Designing a nanobody against an SCP2 domain

The target is an SCP2 domain-containing protein from Gammaproteobacteria, possibly a single domain of a longer chain. Its site combines methionine-rich helices with a neighbouring strand and loops.

Target sequence: MENNLDFTKDSILNRLETRVGSIDPIHGSINLIITDFANFHISDETGANHVDCNDKEADCTISVDLDIFKNIINKETTGMVAFMQGQLKVEGDMSYAMKLGELLN

The starting binder is a 118-residue nanobody: QVKLEESGGGLVQAGGSLRLSCAASGRTSSIAAAGWFRQTPGKERELVAAILVATDLTHYADSVKGRFTISRDNAKSTVYLQMNSLKPEDTAVYYCAAVDGRRNTRYWGPGTQVTVSS

A model of the two together, with the target as the first chain:
């Protein structure tokens, strides 16, 4: 169900949780901040990839507004385009931003 | 800080080619991505092409796919835009941009004019 469904905290969490189970441990952590909407922290600190909804320190912190996030998920733009346009901010190790892109696709 | 300088712009007839260069100097080690924007009077800058430094993954605007190629020479800290099969619609000021992945800062060059005559 990847079409025009409403974007809610729970729907995004479900998508992330499903995707983290389909990939090898990321060996690090990603903090996704959807500004004024929700936070998601992805890590393998317990031995496997998992997601929680807390804003925590990470090897890579990604900040994006909800509207831009929706455009990326709906494939109306890409994370790379958003990054170049200043619509998406990355702090820390950029390699994890690429891994997040894979998780969301 | 990072300084960007474009070169290679000019006047060319439709169907012709130009190669733009963007030389980066300063603290370039944390640059995560670079690319080219263009702007015509009265319009916002549009992203034409971009490249990620770590992987050389590229992106192109639909209007230039198949005609433009972005590349880079890491040893020279230089990004190129090869523009083939140019059209009058490609006439614009072309700006090089670089994004610092650690500071989340976008740097711009001063721009170079490309004019395609019919």
């Amino acid at each position: 169900m990847e079409n025009n469904l409403d974007f809610t905290k729970d729907s995004i969490l479900n998508r992330l949780e499903t995707r983290v189970g389909s990939i090898d441990p990321i060996h690090g952590s990603i903090n996704l901040i959807i500004t004024d909407f929700a936070n998601f922290h992805i890590s393998d600190e317990t031995g496997a990839n998992h997601v929680d909804c807390n804003d925590k320190e990470a090897d890579c912190t990604i900040s994006v507004d909800l509207d831009i996030f929706k455009n990326i998920i709906n494939k109306e733009t890409t994370g790379m385009v958003a990054f170049m346009q200043g619509q998406l901010k990355v702090e820390g190790d950029m390699s994890y931003a690429m891994k997040l892109g894979e998780l969301l696709n | 800080q990072v300084k960007l300088e474009e070169s290679g712009g000019g006047l060319v007839q439709a169907g012709g080619s130009l190669r733009l260069s963007c030389a980066a100097s300063g603290r370039t080690s944390s640059i995560a991505a670079a690319g080219w924007f263009r702007q015509t009077p009265g319009k916002e800058r549009e992203l034409v092409a971009a490249i990620l430094v770590a992987t050389d993954l590229t992106h192109y605007a639909d209007s230039v796919k198949g005609r433009f190629t972005i590349s880079r020479d890491n040893a020279k800290s230089t990004v190129y835009l090869q523009m083939n099969s140019l059209k009058p619609e490609d006439t614009a000021v072309y700006y090089c941009a670089a994004v610092d992945g650690r500071r989340n800062t976008r740097y711009w060059g001063p721009g170079t004019q490309v004019t395609v005559s019919s």

Residues are numbered sequentially along each chain, without an antibody scheme, and all mutations are in the binder. Structures and binding effects here are computed, so experiments might show something different. Each candidate is made from the running best and compared with it.

Ala97 in CDR3 grazes the target's Met84. Does Ala97 to Gly enhance binding? No, predicted binding is about the same, and the starting design stays. Glycine still grazes Met84 while nearby contacts rearrange, so the methyl group seems to contribute little.

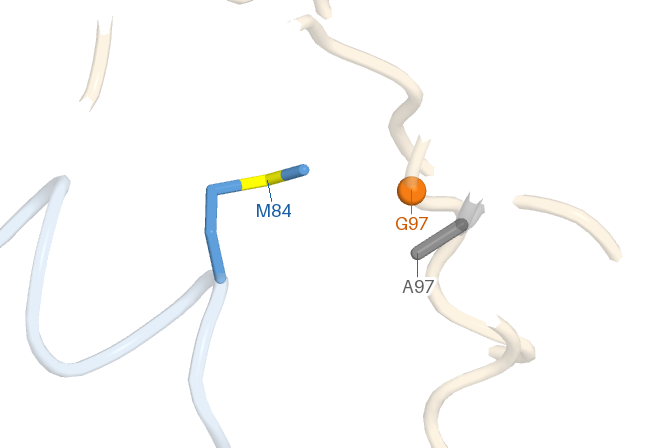
Ala97 to Gly beside the target's Met84, with the old side chain in gray, the new in orange and target residues in blue. Throughout, dashed lines are the polar contacts of just the one model drawn; the description keeps to bonds found in a majority of the models.

Val99 in CDR3 rests against the target's Phe83 and Met84. Is Val99 to Phe bad news for binding? Yes, the prediction worsens, and we keep valine. No reliable pose emerges, perhaps because the ring is too large for the space valine fills.

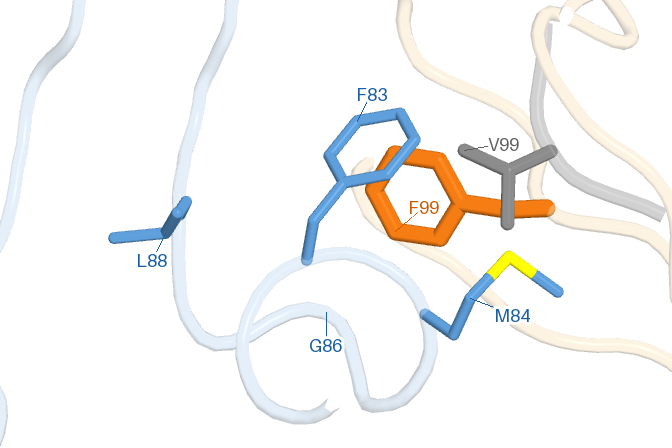
Val99 to Phe near the target's Phe83, Met84, Gly86 and Leu88.

In CDR2, Ala50 touches the target's Met84, and Leu52 its Met80 and Met98. Where does a candidate combining Ala50 to Asn and Leu52 to Val land? Far below the running best in predicted binding, with no dependable pose. A polar amide and a shorter side chain could each spoil the greasy fit against these methionines, but we cannot separate their effects.

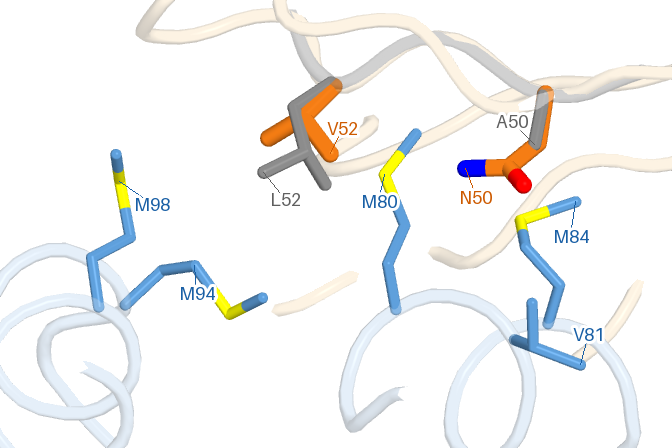
Ala50 to Asn and Leu52 to Val, laid onto the earlier pose near the target's Met80, Met84 and Met98.

Ala54 in CDR2 has no lasting contact with the target. Judge Ala54 to Leu: does binding drop? No, it is predicted to climb, and this becomes the running best. Leucine reaches the target's Ser95, probably covering surface that alanine is too short to touch.

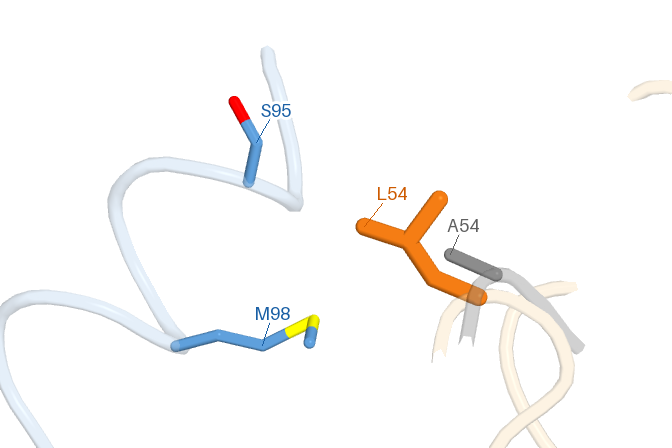
Ala54 to Leu near the target's Ser95 and Met98.

Ala34 in CDR1 only brushes the target's Met84. Would Ala34 to Ile be expected to raise or lower binding? Lower it, most likely, so alanine stays. Isoleucine gets no closer contact, and the binder's Leu57 loses the target's Met80. Branching next to the backbone may disturb the local fit.

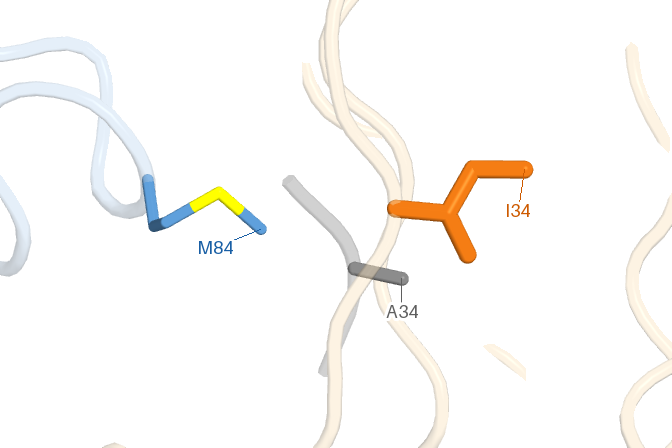
Ala34 to Ile beside the target's Met84.

Gly101 in CDR3 skims the target's Phe83, Val90, Glu91 and Gly92. Does Gly101 to Thr enhance binding? Yes, in the prediction, and we carry it forward. Threonine settles against Phe83 and Val90. Filling that space apparently outweighs the loss of a hydrogen bond from the binder's Asn104 to the Val90 backbone.

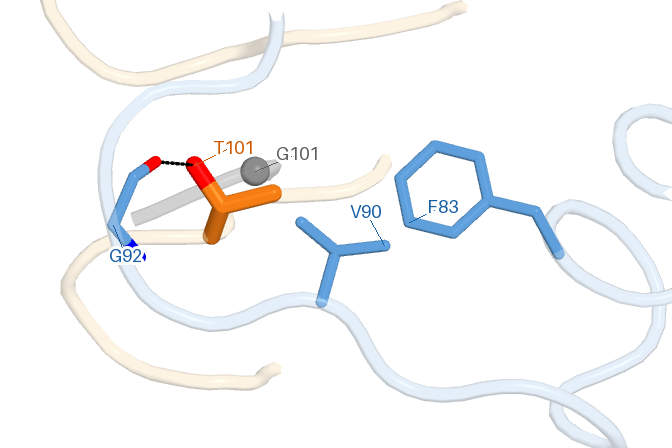
Gly101 to Thr near the target's Phe83, Val90 and Gly92.

Gly35 in CDR1 lies at the fringe of the target's Met84, and Thr55 in CDR2 touches its Met98. Is pairing Gly35 to Lys with Thr55 to Leu bad news? Yes, predicted binding falls sharply, no trustworthy pose is found, and neither is kept. A long, charged lysine may not fit beside Met84, though the leucine could share the blame.

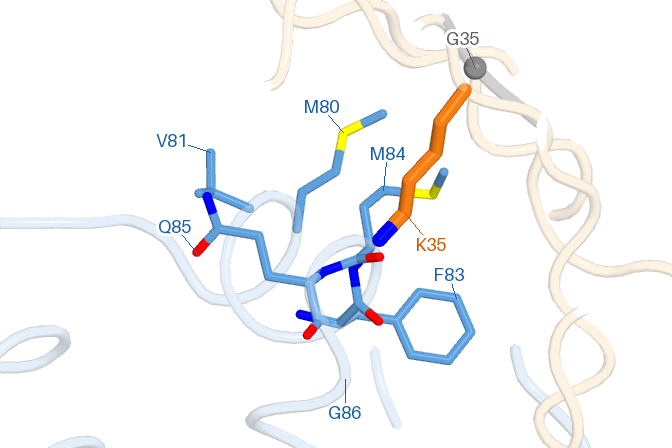
Gly35 to Lys, laid onto the earlier pose near the target's Phe83, Met84 and Gln85.

Return to Ala34 and its light contact with the target's Met84. Where does Ala34 to Met land? On par with the running best in predicted binding, so it is not adopted. The contact stays marginal. Flexible, unbranched methionine may fit where isoleucine is awkward, without adding anything.

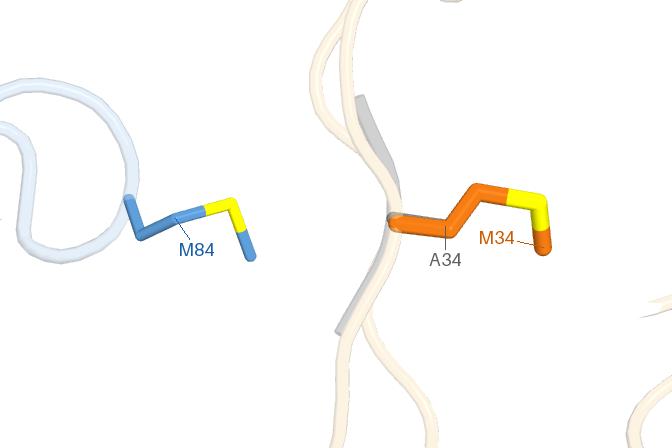
Ala34 to Met beside the target's Met84.

His59 in CDR2 lies against the target's Met80 and Val81. With His59 to Phe, does binding drop? Yes, the modelled binding drops, and histidine stays. Phenylalanine keeps Met80 but loses Val81, and the pose shifts, trading away contacts that include the binder's Leu54 with the target's Ser95. Histidine's smaller, polar ring may seat the binder better.

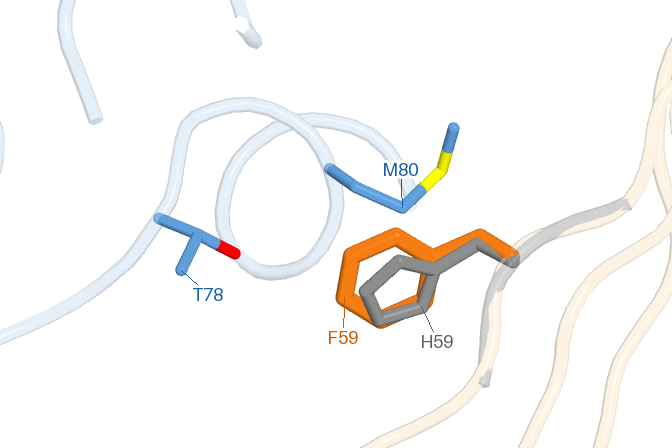
His59 to Phe near the target's Thr78 and Met80, with the old binder laid onto the new pose.

Leu57 in CDR2 touches the target's Met80. Would Leu57 to Trp be expected to raise or lower binding? Lower it, so we pass it over. Tryptophan meets the target's Met98 instead, while the binder's Ala32, Leu52 and Leu54 lose the target's Phe83, Met80 and Ser95 respectively. Its bulk probably displaces its neighbours.

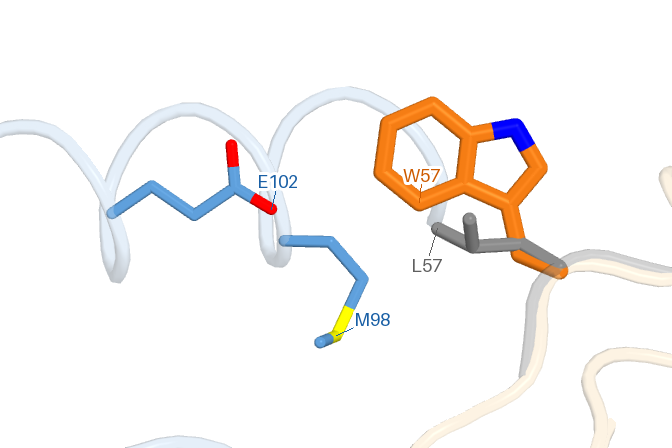
Leu57 to Trp near the target's Met98 and Glu102, with the old binder laid onto the new pose.

Asp56 in CDR2 has no stable target contact, while Asn104 in CDR3 meets the target's Lys89 and Glu91. Do Asp56 to Gly and Asn104 to Val together enhance binding? Yes, predicted binding improves, and both join the running best. Gly56 stays clear of the target, Val104 keeps the same partners, and the binder's Thr101 gains a backbone-to-backbone hydrogen bond with the target's Gly92. Valine may suit the strand, or glycine may relax CDR2, but neither can be credited alone.

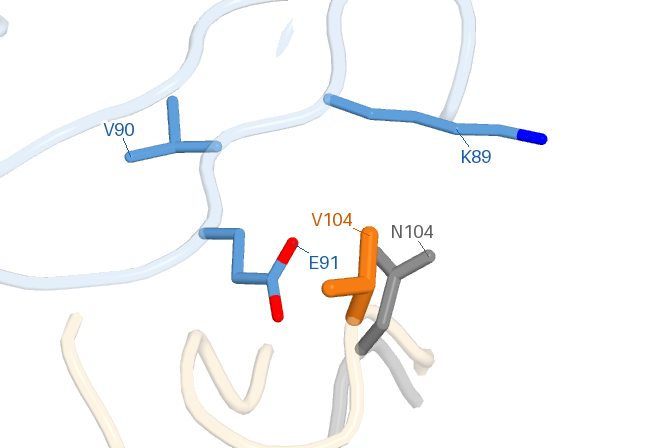
Asn104 to Val near the target's Lys89, Val90 and Glu91.

Asp100 in CDR3 just brushes the target's Val90. Is Asp100 to Lys bad news? Yes, very bad in the prediction, and aspartate stays. Lysine merely grazes the target's Phe83, and the binder's Ala32, Leu54 and Thr101 lose the target's Met94, Ser95 and Phe83 respectively. Aspartate may help shape the loop, although the contacts do not establish this.

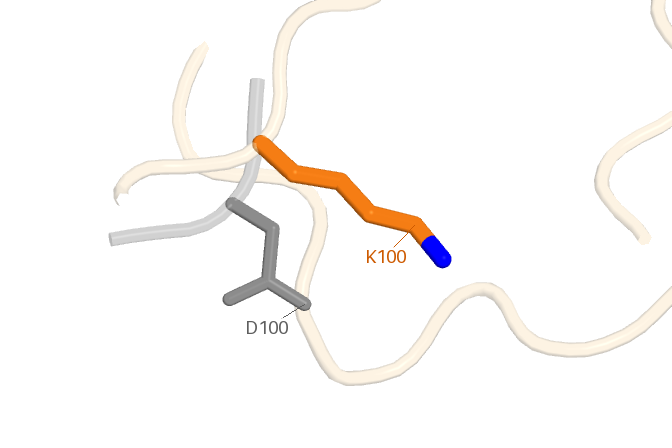
Asp100 to Lys, with no target residue close enough to be drawn.

His59 touches the target's Met80 and Val81, while Arg106 in CDR3 hydrogen-bonds to the backbone of its Met84 and Gln85. Where does His59 to Thr with Arg106 to Lys land? Far below the running best in predicted binding, without a credible pose. Threonine lacks the ring, and lysine keeps the charge but lacks arginine's spread of hydrogen-bond donors. Either loss could matter.

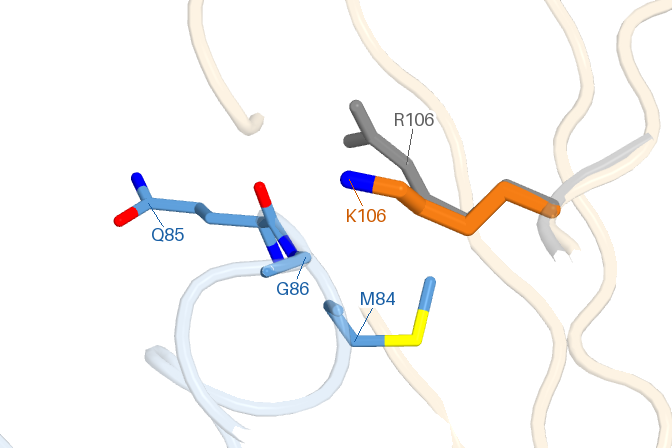
Arg106 to Lys, laid onto the earlier pose near the target's Met84, Gln85 and Gly86.

Consider Leu57 again, against the target's Met80. With Leu57 to Ala, does binding drop? No, it is computed to climb, giving a new running best. Alanine hardly reaches Met80, and the binder's Thr55 loses the target's Met98, so the contacts do not explain the gain. Taken with tryptophan, the result suggests that bulk here gets in the way.

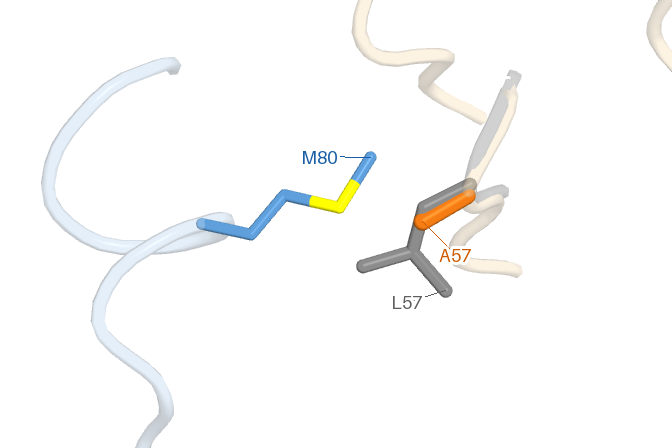
Leu57 to Ala beside the target's Met80.

Leu52 bridges the target's Met80 and Met98. Would Leu52 to Asp be expected to raise or lower binding? Lower it greatly, so leucine stays. The pose shifts, aspartate hydrogen-bonds to the target's Thr78, and the binder's Ala32 and Ala33 leave the target's Phe83 for Met80. Burying a charge between methionines is probably too costly.

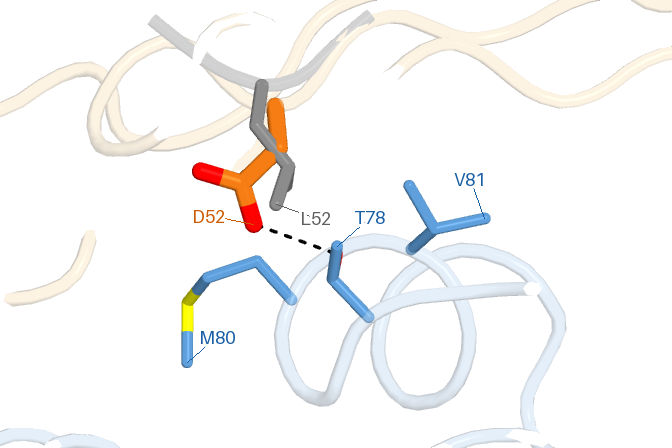
Leu52 to Asp near the target's Thr78, Met80 and Val81, with the old binder laid onto the new pose.

Gly35 has only a glancing contact with the target's Met84. Does Gly35 to Arg enhance binding? No, predicted binding is much reduced, with no convincing pose, and glycine stays. Like the earlier lysine candidate, this suggests there is no room here for a long, charged side chain.

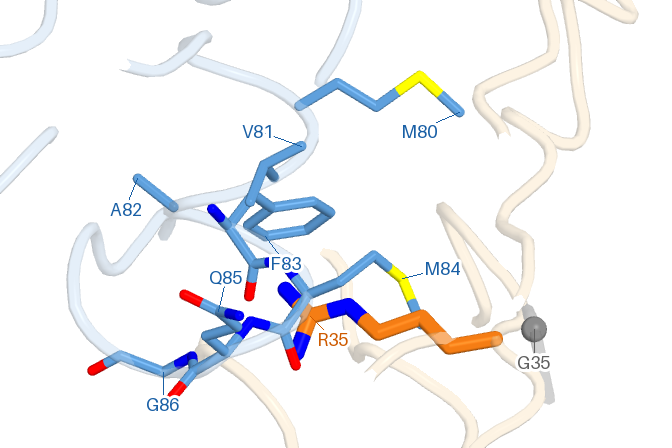
Gly35 to Arg, laid onto the earlier pose near the target's Phe83, Met84 and Gln85.

His59 still rests on the target's Met80 and Val81. Is His59 to Tyr bad news? Yes, the predicted loss is large, and we keep histidine. Tyrosine retains both partners, but the binder's Ala32 loses the target's Phe83 and Arg106 loses Gly86. As with phenylalanine, a larger ring may unsettle the wider interface.

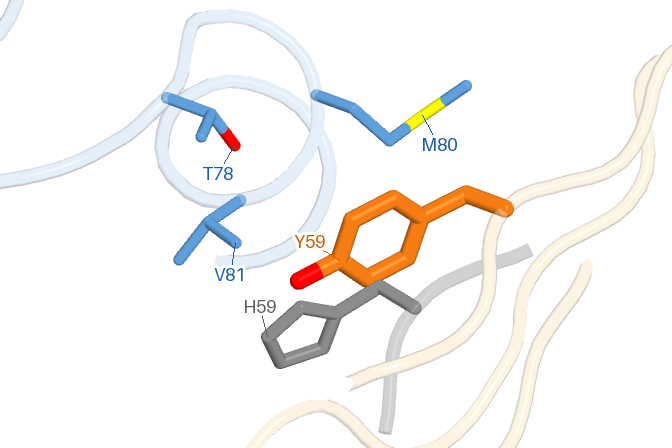
His59 to Tyr near the target's Thr78, Met80 and Val81.

In CDR3, Ala97 grazes the target's Met84 and Arg102 its Glu91. Where does Ala97 to Tyr with Arg102 to Lys land? Far below the running best in predicted binding, with no reliable pose. Tyrosine may crowd a position where alanine and glycine both fit, though the lysine is not tested separately.

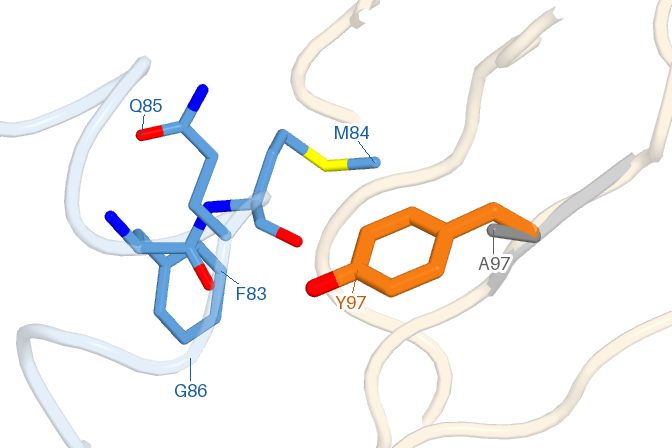
Ala97 to Tyr, laid onto the earlier pose near the target's Phe83, Met84 and Gln85.

Ala34 still brushes the target's Met84. With Ala34 to Met in the current running best, does binding drop? No, it is predicted to hold about steady, and alanine stays. The binder's Thr55 regains the target's Met98, but methionine again seems to add little of its own.

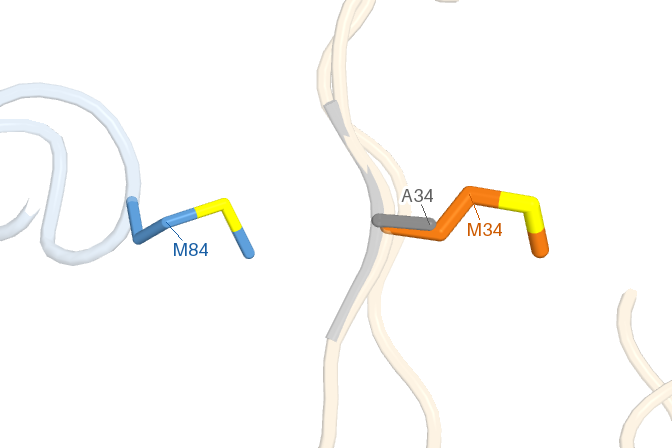
Ala34 to Met next to the target's Met84.

The overall best carries Ala54 to Leu, Asp56 to Gly, Leu57 to Ala, Gly101 to Thr and Asn104 to Val. It is predicted to bind far better than the start, with a confidently modelled interface.

Final sequence: QVKLEESGGGLVQAGGSLRLSCAASGRTSSIAAAGWFRQTPGKERELVAAILVLTGATHYADSVKGRFTISRDNAKSTVYLQMNSLKPEDTAVYYCAAVDTRRVTRYWGPGTQVTVSS

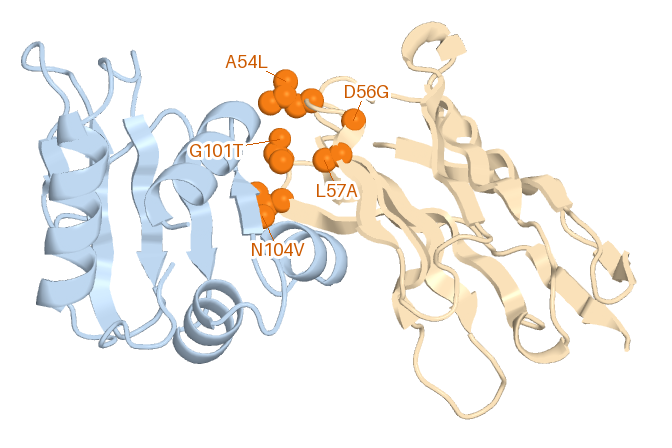
The final complex, with the target pale blue, the binder pale orange and side chains that differ from the start as orange spheres.

What does this target want? The predictions favor compact, nonpolar side chains around its Met80, Val81, Phe83, Met84, Met94 and Met98. The binder supplies Ala32, Ala33, Ala50 and Val99, with Leu52 between methionines, Phe37 and Leu47 from the framework, and histidine's modest ring at 59. At the edges, the favored design has Leu54 reaching the target's Ser95, Thr101 against its Phe83 and Val90 and bonded to its Gly92 backbone, Val104 along its strand, and Arg106 donating hydrogen bonds to its Met84 and Gln85 backbone.

The predictions also favor keeping the binder's positions 35, 57 and probably 97 small, and retaining Asp100. They argue against large rings at 57, 59 and 99, isoleucine at 34, lysine at 100, and charges at 35 or 52.